Scientist: How can a small protein cover exposed hydrophobic side chains while also satisfying the backbone hydrogen bonds of a strand's edge? That is the problem at this site on a DeoR family transcriptional regulator from Bacillota.

The target sequence, possibly a single domain, is MKVEKRWEKIEEILSKSGSLSVQELASMLSVSETTIRRDLVKMESQNMIKRLWGGASTVAHETNENAHWQDDYILNFKRGVDTKRALSKYAASLIKDNDCVYLDAGSTTSFIPEYITSHNITIVTNGINNFQVLAEKNIRTYVPNGYINFGSSAIMSSETSGQLANLNFDLAFLGTSGLDEYAGFTTRNEHDAALKRSVLSRCGRSYILCDHSKFGMKRLYTFAGTDSVTLITDQKPDFMVEDMILVDTE

The starting minibinder is MREKELKEVEKLIEEYQEKADKGKITMEELKNLILDIVERGFSVWVAIWKDEDGNYKFEIEIFKN

The predicted pose of the binder on its target:
């Protein structure tokens, strides 16, 4: 079946059902789940559908009135949070007593503080969502100055390199808005990119955390190549990343 | 880095310290204090904790480099 015809059928099926799993779409169209997953990535990039954890829906029907579909839909969304927690739990286990850690803002890295068990650590962070859990653990925190980006809940600055010049990190954990085969690890904000480049240049034990939902996403600003930093993730991308830690999310 | 702005920030910290001493400070207020200070161009060392009564306490140290 040609791709164009298969995509038309996918849209037709979803328009009638609201949402379906990858397994159900694969069965209905008599193709592999891998083929369906690949199709759904491309179709979402063109705003034809909305991908769900383990499936897809129409852009207009993010929820489904069908009760049995509602149960699968809720479970699939929950797994996205569980994945982020698994990646962050692994990252937290890399922190040793007395480490100075740079902790990025971001939806995945914001779970790291919950899993810290090491003692006498110092956290440097621009992530507003990190403050409460760090406080609950009595972790002394350094917050660099800058302006507030409310969309990302992050403090950003055009002067980041100067602010970090006298700080030495034992570890760094960074997020990303997208990982592209050629552009590498990317972000949407120039000052975020500059901050991440500065952190990477000052710390050889740096890690980028992202789940597979960021694969194939290219944002305007590159901050690292696929060969220059260790990726902590839940799935192997379809392209080469030099250093990778795969975390079991079950 | 103006001395006048620093004195204004120090006064603001003292006002928040008085609220904390009365057990009236919330985490949201402390987040807003941190954000106000950093937007004024000052980096900070921050410690926040709860005392025996569950009231928030804090220390903020302004980094002048």
């Amino acid at each position: 079946m040609k791709v164009e015809k298969r995509w038309e059928k996918i849209e037709e099926i979803l328009s009638k059902s609201g949402s379906l799993s990858v397994q159900e779409l694969a069965s209905m169209l008599s193709v592999s789940e891998t083929t369906i997953r690949r199709d759904l990535v491309k179709m979402e990039s063109q705003n034809m559908i909305k991908r769900l954890w383990g499936g897809a829906s129409t852009v207009a029907h993010e929820t489904n009135e069908n009760a049995h579909w509602q149960d699968d839909y809720i479970l699939n969304f929950k797994r996205g949070v569980d994945t982020k927690r698994a990646l962050s739990k692994y990252a937290a286990s890399l922190i040793k007593d007395n480490d100075c850690v740079y902790l990025d803002a971001g939806s995945t890295t914001s779970f790291i503080p919950e899993y810290i068990t090491s003692h006498n650590i110092t956290i440097v962070t621009n992530g507003i969502n990190n403050f409460q859990v760090l406080a609950e653990k009595n972790i002394r925190t350094y917050v660099p100055n800058g302006y507030i980006n409310f969309g990302s809940s992050a403090i950003m600055s055009s002067e980041t390199s100067g602010q970090l010049a006298n700080l030495n990190f034992d570890l760094a954990f960074l997020g990303t808005s997208g990982l592209d085969e050629y552009a590498g690890f990317t972000t949407r904000n120039e000052h975020d990119a500059a901050l991440k480049r500065s952190v990477l240049s000052r710390c050889g034990r740096s890690y980028i955390l992202c789940d597979h939902s960021k694969f194939g996403m290219k944002r305007l600003y590159t901050f690292a190549g696929t060969d220059s930093v260790t990726l902590i993730t839940d799935q192997k991308p379809d392209f080469m990343v030099e250093d990778m830690i795969l975390v079991d999310t079950e | 880095m103006r001395e006048k702005e620093l004195k204004e920030v120090e006064k603001l910290i003292e006002e928040y310290q008085e609220k904390a001493d009365k057990g009236k400070i919330t985490m949201e207020e402390l987040k807003n204090l941190i954000l106000d200070i950093v937007e004024r161009g000052f980096s900070v060392w921050v410690a926040i904790w709860k005392d025996e009564d569950g009231n928030y306490k804090f220390e903020i140290e302004i980094f002048k480099n």

Colleague: The binder lays its second helix across those side chains and pairs its first strand with the target's. All structures and binding effects here are computed predictions, not experimental measurements. Each step mutates the parent, the best design so far.

Scientist: Binder Val38 contacts target Val143, Pro144, Asn145 and Ile155, with a backbone hydrogen bond to Gly146. Binder Phe42, in a loop, grazes target Asn145. What do Val38 to Leu and Phe42 to Ala do together?

Colleague: Predicted affinity decreases sharply, so the parent stays. Leu38 loses target Pro144 and the Gly146 bond. Leucine may fit this helix position poorly, though the two mutations are not separated.

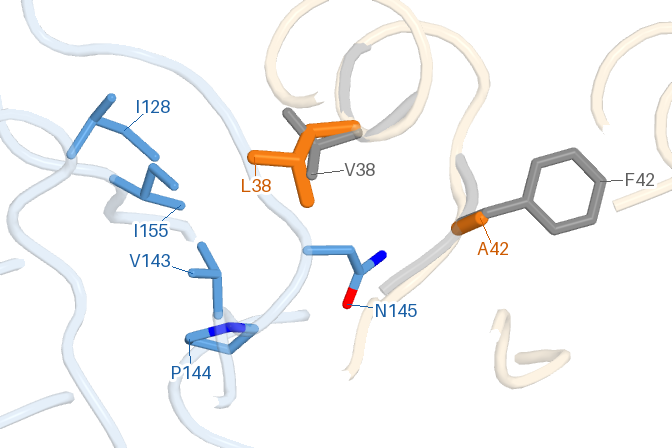
Val38 to Leu and Phe42 to Ala, with old side chains gray, new ones orange, and target Ile128, Val143, Pro144, Asn145 and Ile155 blue. These views use one predicted model apiece and draw its polar contacts as dashes; the text goes by what most predictions agree on, which may be fewer bonds.

Scientist: In the binder's first strand, Val44 rests against target Val143 and pairs with its backbone. What about Val44 to Asn?

Colleague: Predicted binding is reduced, and valine stays. Asn44 retains only the backbone bond. Asparagine's lower preference for strands is a plausible cause.

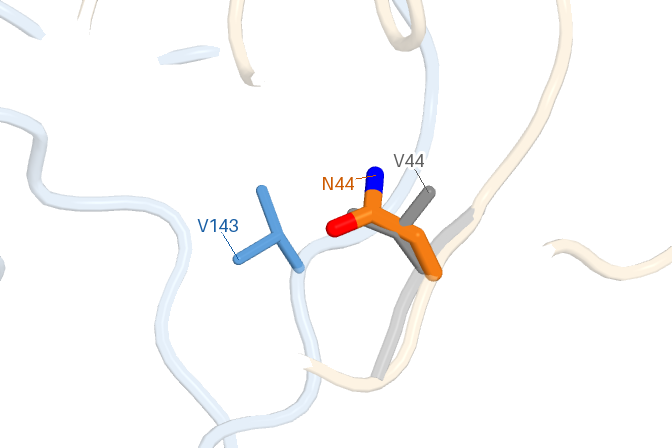
Val44 to Asn beside target Val143.

Scientist: And Ile34 to Val, where the helix meets target Phe131 and Val143?

Colleague: Predicted binding is essentially unchanged, so the parent stands. Valine reaches both partners, suggesting that the extra carbon adds little.

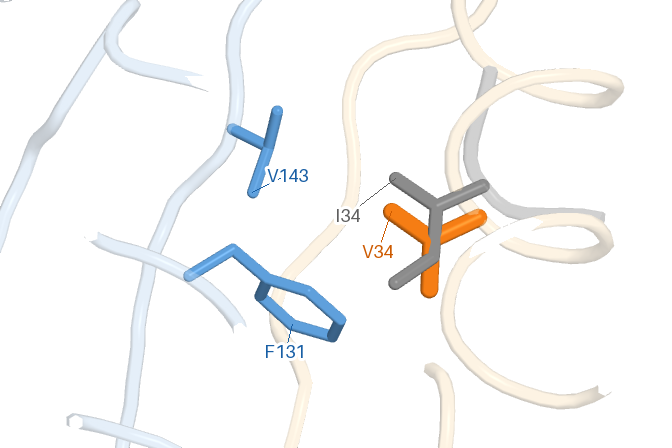
Ile34 to Val with target Phe131 and Val143.

Scientist: Helix residue Met27 touches target Gln132, while strand residue Trp45 covers target Thr122, Arg140, Thr141 and Tyr142. How do Met27 to His and Trp45 to Ile fare?

Colleague: This is expected to be a weaker binder and is dropped. His27 adds target Phe131, but Ile45 keeps only target Arg140 and Tyr142, and binder Glu61 loses its salt bridge to that arginine. Either mutation could be responsible.

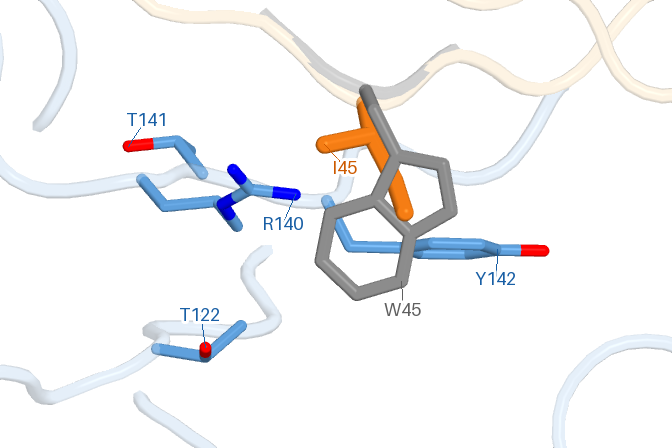
Trp45 to Ile with target Thr122, Arg140, Thr141 and Tyr142.

Scientist: Glu39 on the helix leans on target Ile148. What if Glu39 to Asp accompanies Phe42 to Ile, near target Asn145?

Colleague: The pair is predicted to be harmful and is not kept. Asp39 only skims target Gly146 and Ile148, while Ile42 remains peripheral. Aspartate may be too short, although that effect is not isolated.

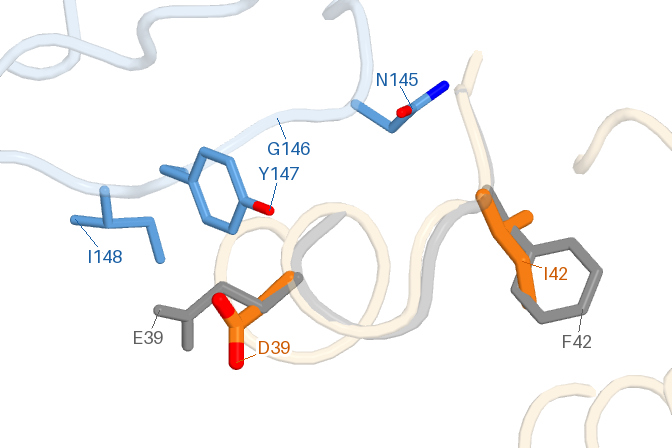
Glu39 to Asp and Phe42 to Ile with target Asn145, Gly146, Tyr147 and Ile148.

Scientist: The binder's loop residue Gly41 hardly reaches target Asn145. What follows from Gly41 to Thr?

Colleague: Predicted affinity decreases, so glycine stays. Threonine gains no real contact, and binder Ser43 loses its packing against target Pro144. Perhaps the loop needs a backbone shape that glycine adopts more easily.

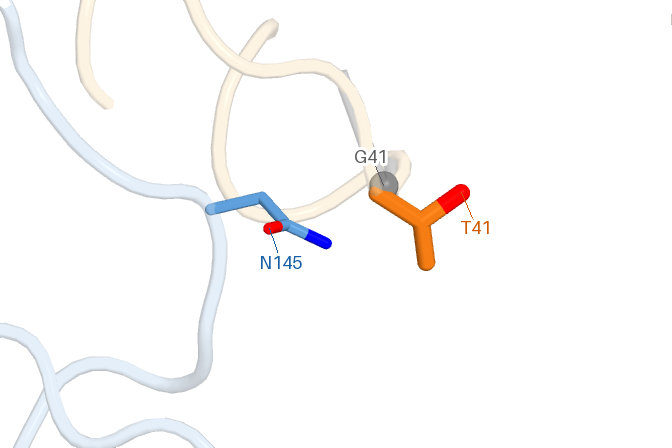
Gly41 to Thr near target Asn145.

Scientist: Ala47, in the binder's first strand, has no consistent target partner. What about Ala47 to Gln?

Colleague: Predicted binding is improved, making this the parent. Gln47 lies against target Asn138 and hydrogen-bonds to its backbone and side chain. The long amide probably supplies polar pairing that alanine cannot, though contacts elsewhere shift too: binder Phe63, for example, leaves target Tyr142.

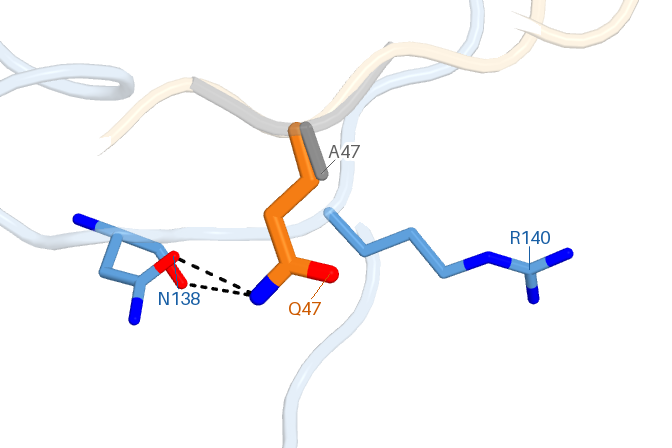
Ala47 to Gln with target Asn138 and Arg140.

Scientist: Back where the binder's strand packs and pairs with target Val143, what does Val44 to Ile do?

Colleague: It is expected to enhance affinity and is carried forward. Ile44 keeps the backbone bond, and binder Phe63 regains target Tyr142. Like asparagine, isoleucine loses the packing against Val143, so its direct contacts do not explain the gain. A branched, strand-favoring side chain may support the pairing.

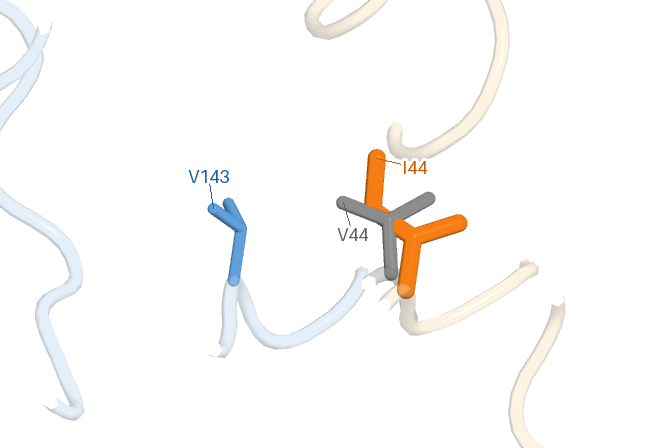
Val44 to Ile beside target Val143.

Scientist: What about Trp45 to Ile alone, replacing the ring that spans target Thr122, Arg140, Thr141 and Tyr142?

Colleague: It is predicted to be harmless, but tryptophan stays. Ile45 again touches only target Arg140 and Tyr142, which may suffice. That casts suspicion on His27 in the earlier pair, although the parent has since changed.

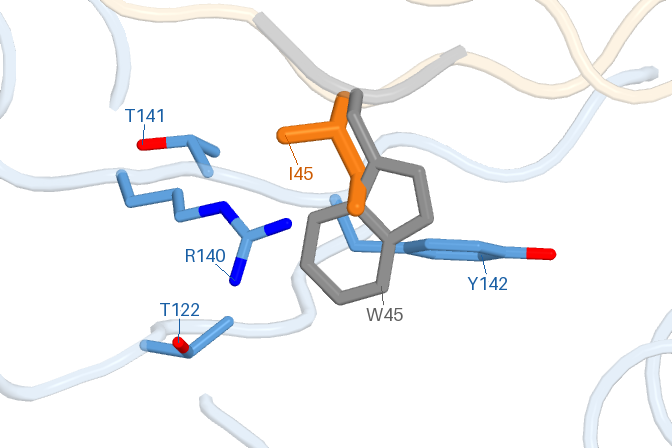
Trp45 to Ile with target Thr122, Arg140, Thr141 and Tyr142.

Scientist: On the helix, Lys31 touches target Phe131, and Glu39 touches target Ile148. How does Lys31 to Ile with Glu39 to Gln turn out?

Colleague: Predicted affinity increases, and both enter the parent. Ile31 contacts target Trp53, Phe131 and Gln132, while Gln39 retains target Ile148. Binder Glu28 and Leu35 also reach target Trp53, though binder Asp36 approaches the similarly charged target Glu33. Better burial of the aromatic rings may explain the gain, but neither mutation can be credited alone.

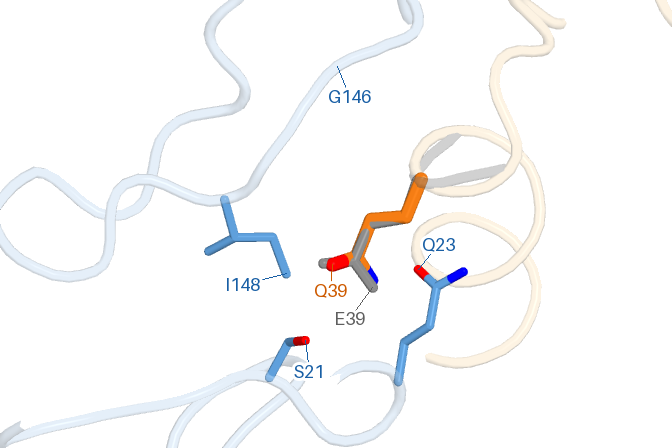
Glu39 to Gln with target Ser21, Gln23, Gly146 and Ile148.

Scientist: Binder Val38 still sits among target Val143, Pro144, Asn145 and Ile155, hydrogen-bonded to Gly146. What about Val38 to Ile?

Colleague: That is expected to reduce affinity, so valine remains. Like leucine, isoleucine loses target Pro144 and the Gly146 bond. Even one extra carbon seems to hold the backbones apart.

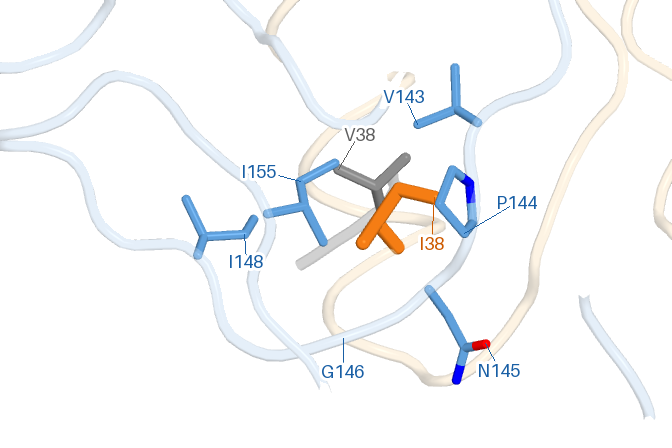
Val38 to Ile with target Val143, Pro144, Asn145, Gly146, Ile148 and Ile155.

Scientist: And Asn32 to Asp, where the helix touches target Arg37?

Colleague: Predicted binding is about the same, and asparagine stays. Asp32 contacts the arginine without forming a salt bridge, which may be why the opposite charge brings no clear benefit.

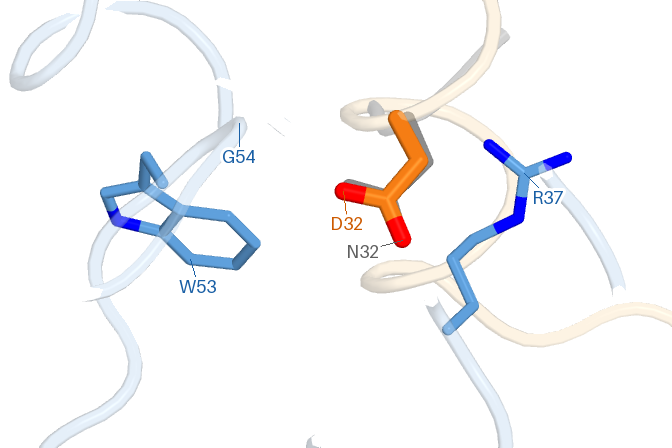
Asn32 to Asp with target Arg37, Trp53 and Gly54.

Scientist: How does Val38 to His fare, given valine's packing around target Val143 and its bond to target Gly146?

Colleague: The result is expected to be a much weaker binder and is discarded. His38 contacts target Asn145 and hydrogen-bonds to the Gly146 backbone, but loses Val143, Pro144, Ile155 and the bond between backbones. The polar ring probably cannot fit where valine does.

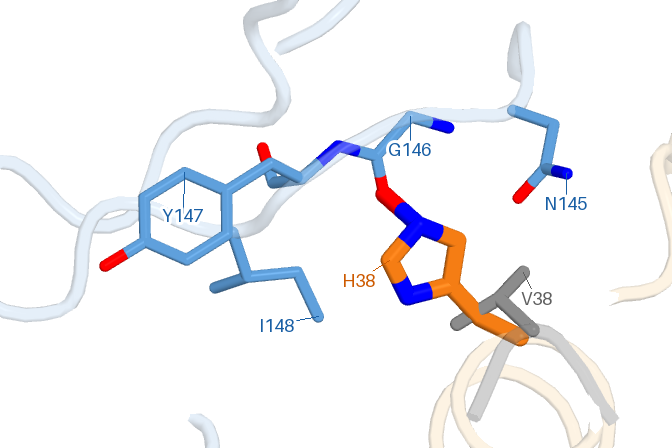
Val38 to His with target Asn145, Gly146, Tyr147 and Ile148.

Scientist: Phe63, near the binder's C-terminus, lies against target Tyr142. What does Phe63 to Val do?

Colleague: It is predicted to be helpful and joins the parent. Val63 touches the same tyrosine, so an aromatic partner appears unnecessary. The contacts leave the improvement unexplained.

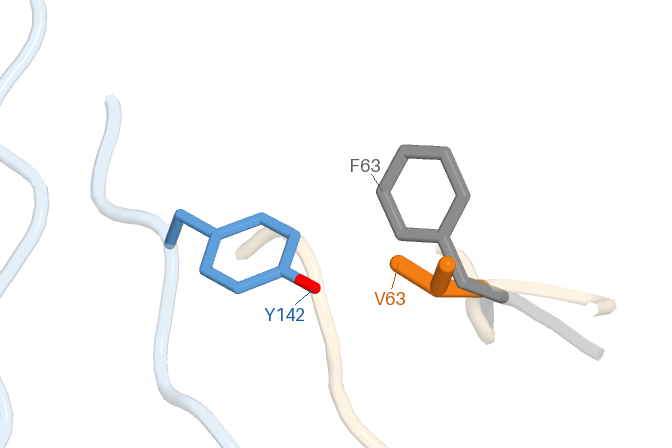
Phe63 to Val beside target Tyr142.

Scientist: Binder Gln47 hydrogen-bonds to target Asn138 and now also touches target Arg140. What about Gln47 to Asn?

Colleague: Predicted affinity holds roughly steady, and glutamine stays. Asn47 keeps only the arginine contact. Those hydrogen bonds therefore seem dispensable here, and may not fully explain the earlier gain over alanine.

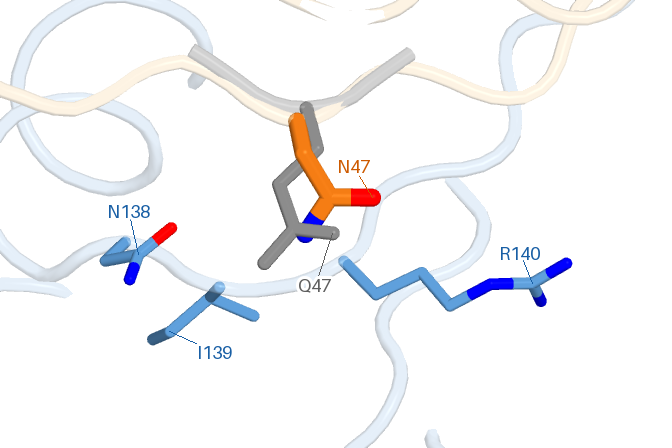
Gln47 to Asn with target Asn138, Ile139 and Arg140.

Scientist: What about Phe42 to Ile alone, where the loop brushes target Asn145?

Colleague: Predicted binding is effectively unchanged, leaving the parent in place. Ile42 is just as peripheral. This points toward Asp39 as the trouble in the earlier pair, albeit in a different parent.

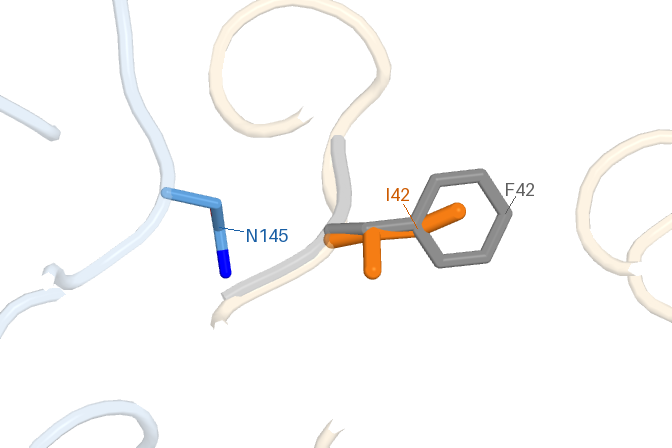
Phe42 to Ile near target Asn145.

Scientist: Ile48, in the binder's first strand, contacts target Ala135. What happens with Ile48 to Val?

Colleague: The mutation is predicted to be harmless but is not adopted. Valine still reaches the alanine, so either side chain appears adequate.

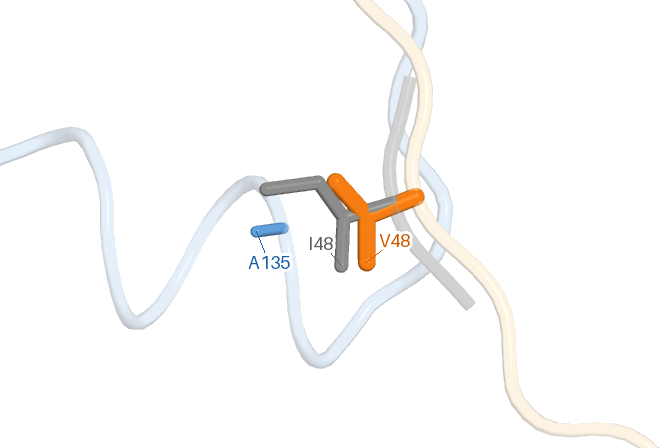
Ile48 to Val beside target Ala135.

Scientist: Which design comes out best overall?

Colleague: The one carrying Lys31 to Ile, Glu39 to Gln, Val44 to Ile, Ala47 to Gln and Phe63 to Val. It is expected to be a much stronger binder than the start, and its interface is confidently predicted.

Its sequence is MREKELKEVEKLIEEYQEKADKGKITMEELINLILDIVQRGFSIWVQIWKDEDGNYKFEIEIVKN

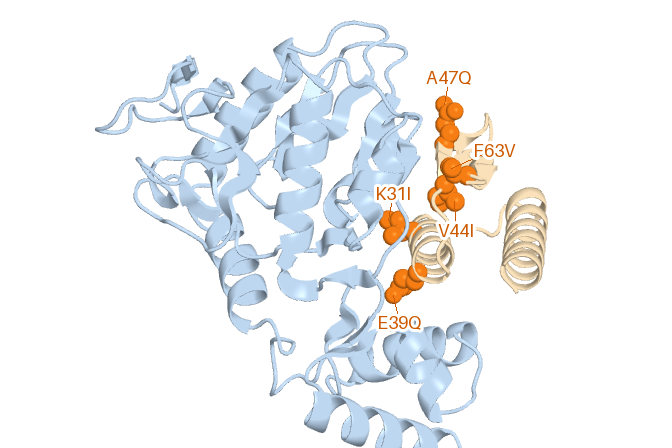
The final complex, with the target pale blue, the binder pale orange and side chains that differ from the start as orange spheres.

Scientist: So what does this target want from a binder?

Colleague: The predictions favor a hydrophobic helix face, with binder Ile31, Ile34 and Leu35 covering target Trp53, Phe131 and nearby aliphatic residues. Binder position 38 appears the most demanding: valine packs while preserving the backbone bond to target Gly146. At binder position 39, glutamine or glutamate has the length to reach target Ile148.

They also favor a strand whose residues 44 and 46 pair with target Val143 and Thr141, preceded by binder Ser43 hydrogen-bonding to target Asn145. The preferred binder side chains include isoleucine at 44, an amide at 47 and valine at 63. Somewhat smaller hydrophobic residues are tolerated at 34, 42, 45 and 48.

The predictions argue against larger residues at 38, threonine in place of Gly41 and asparagine at 44. Histidine at 27 and aspartate at 39 also look worth avoiding, with less certainty because each appears only alongside another mutation.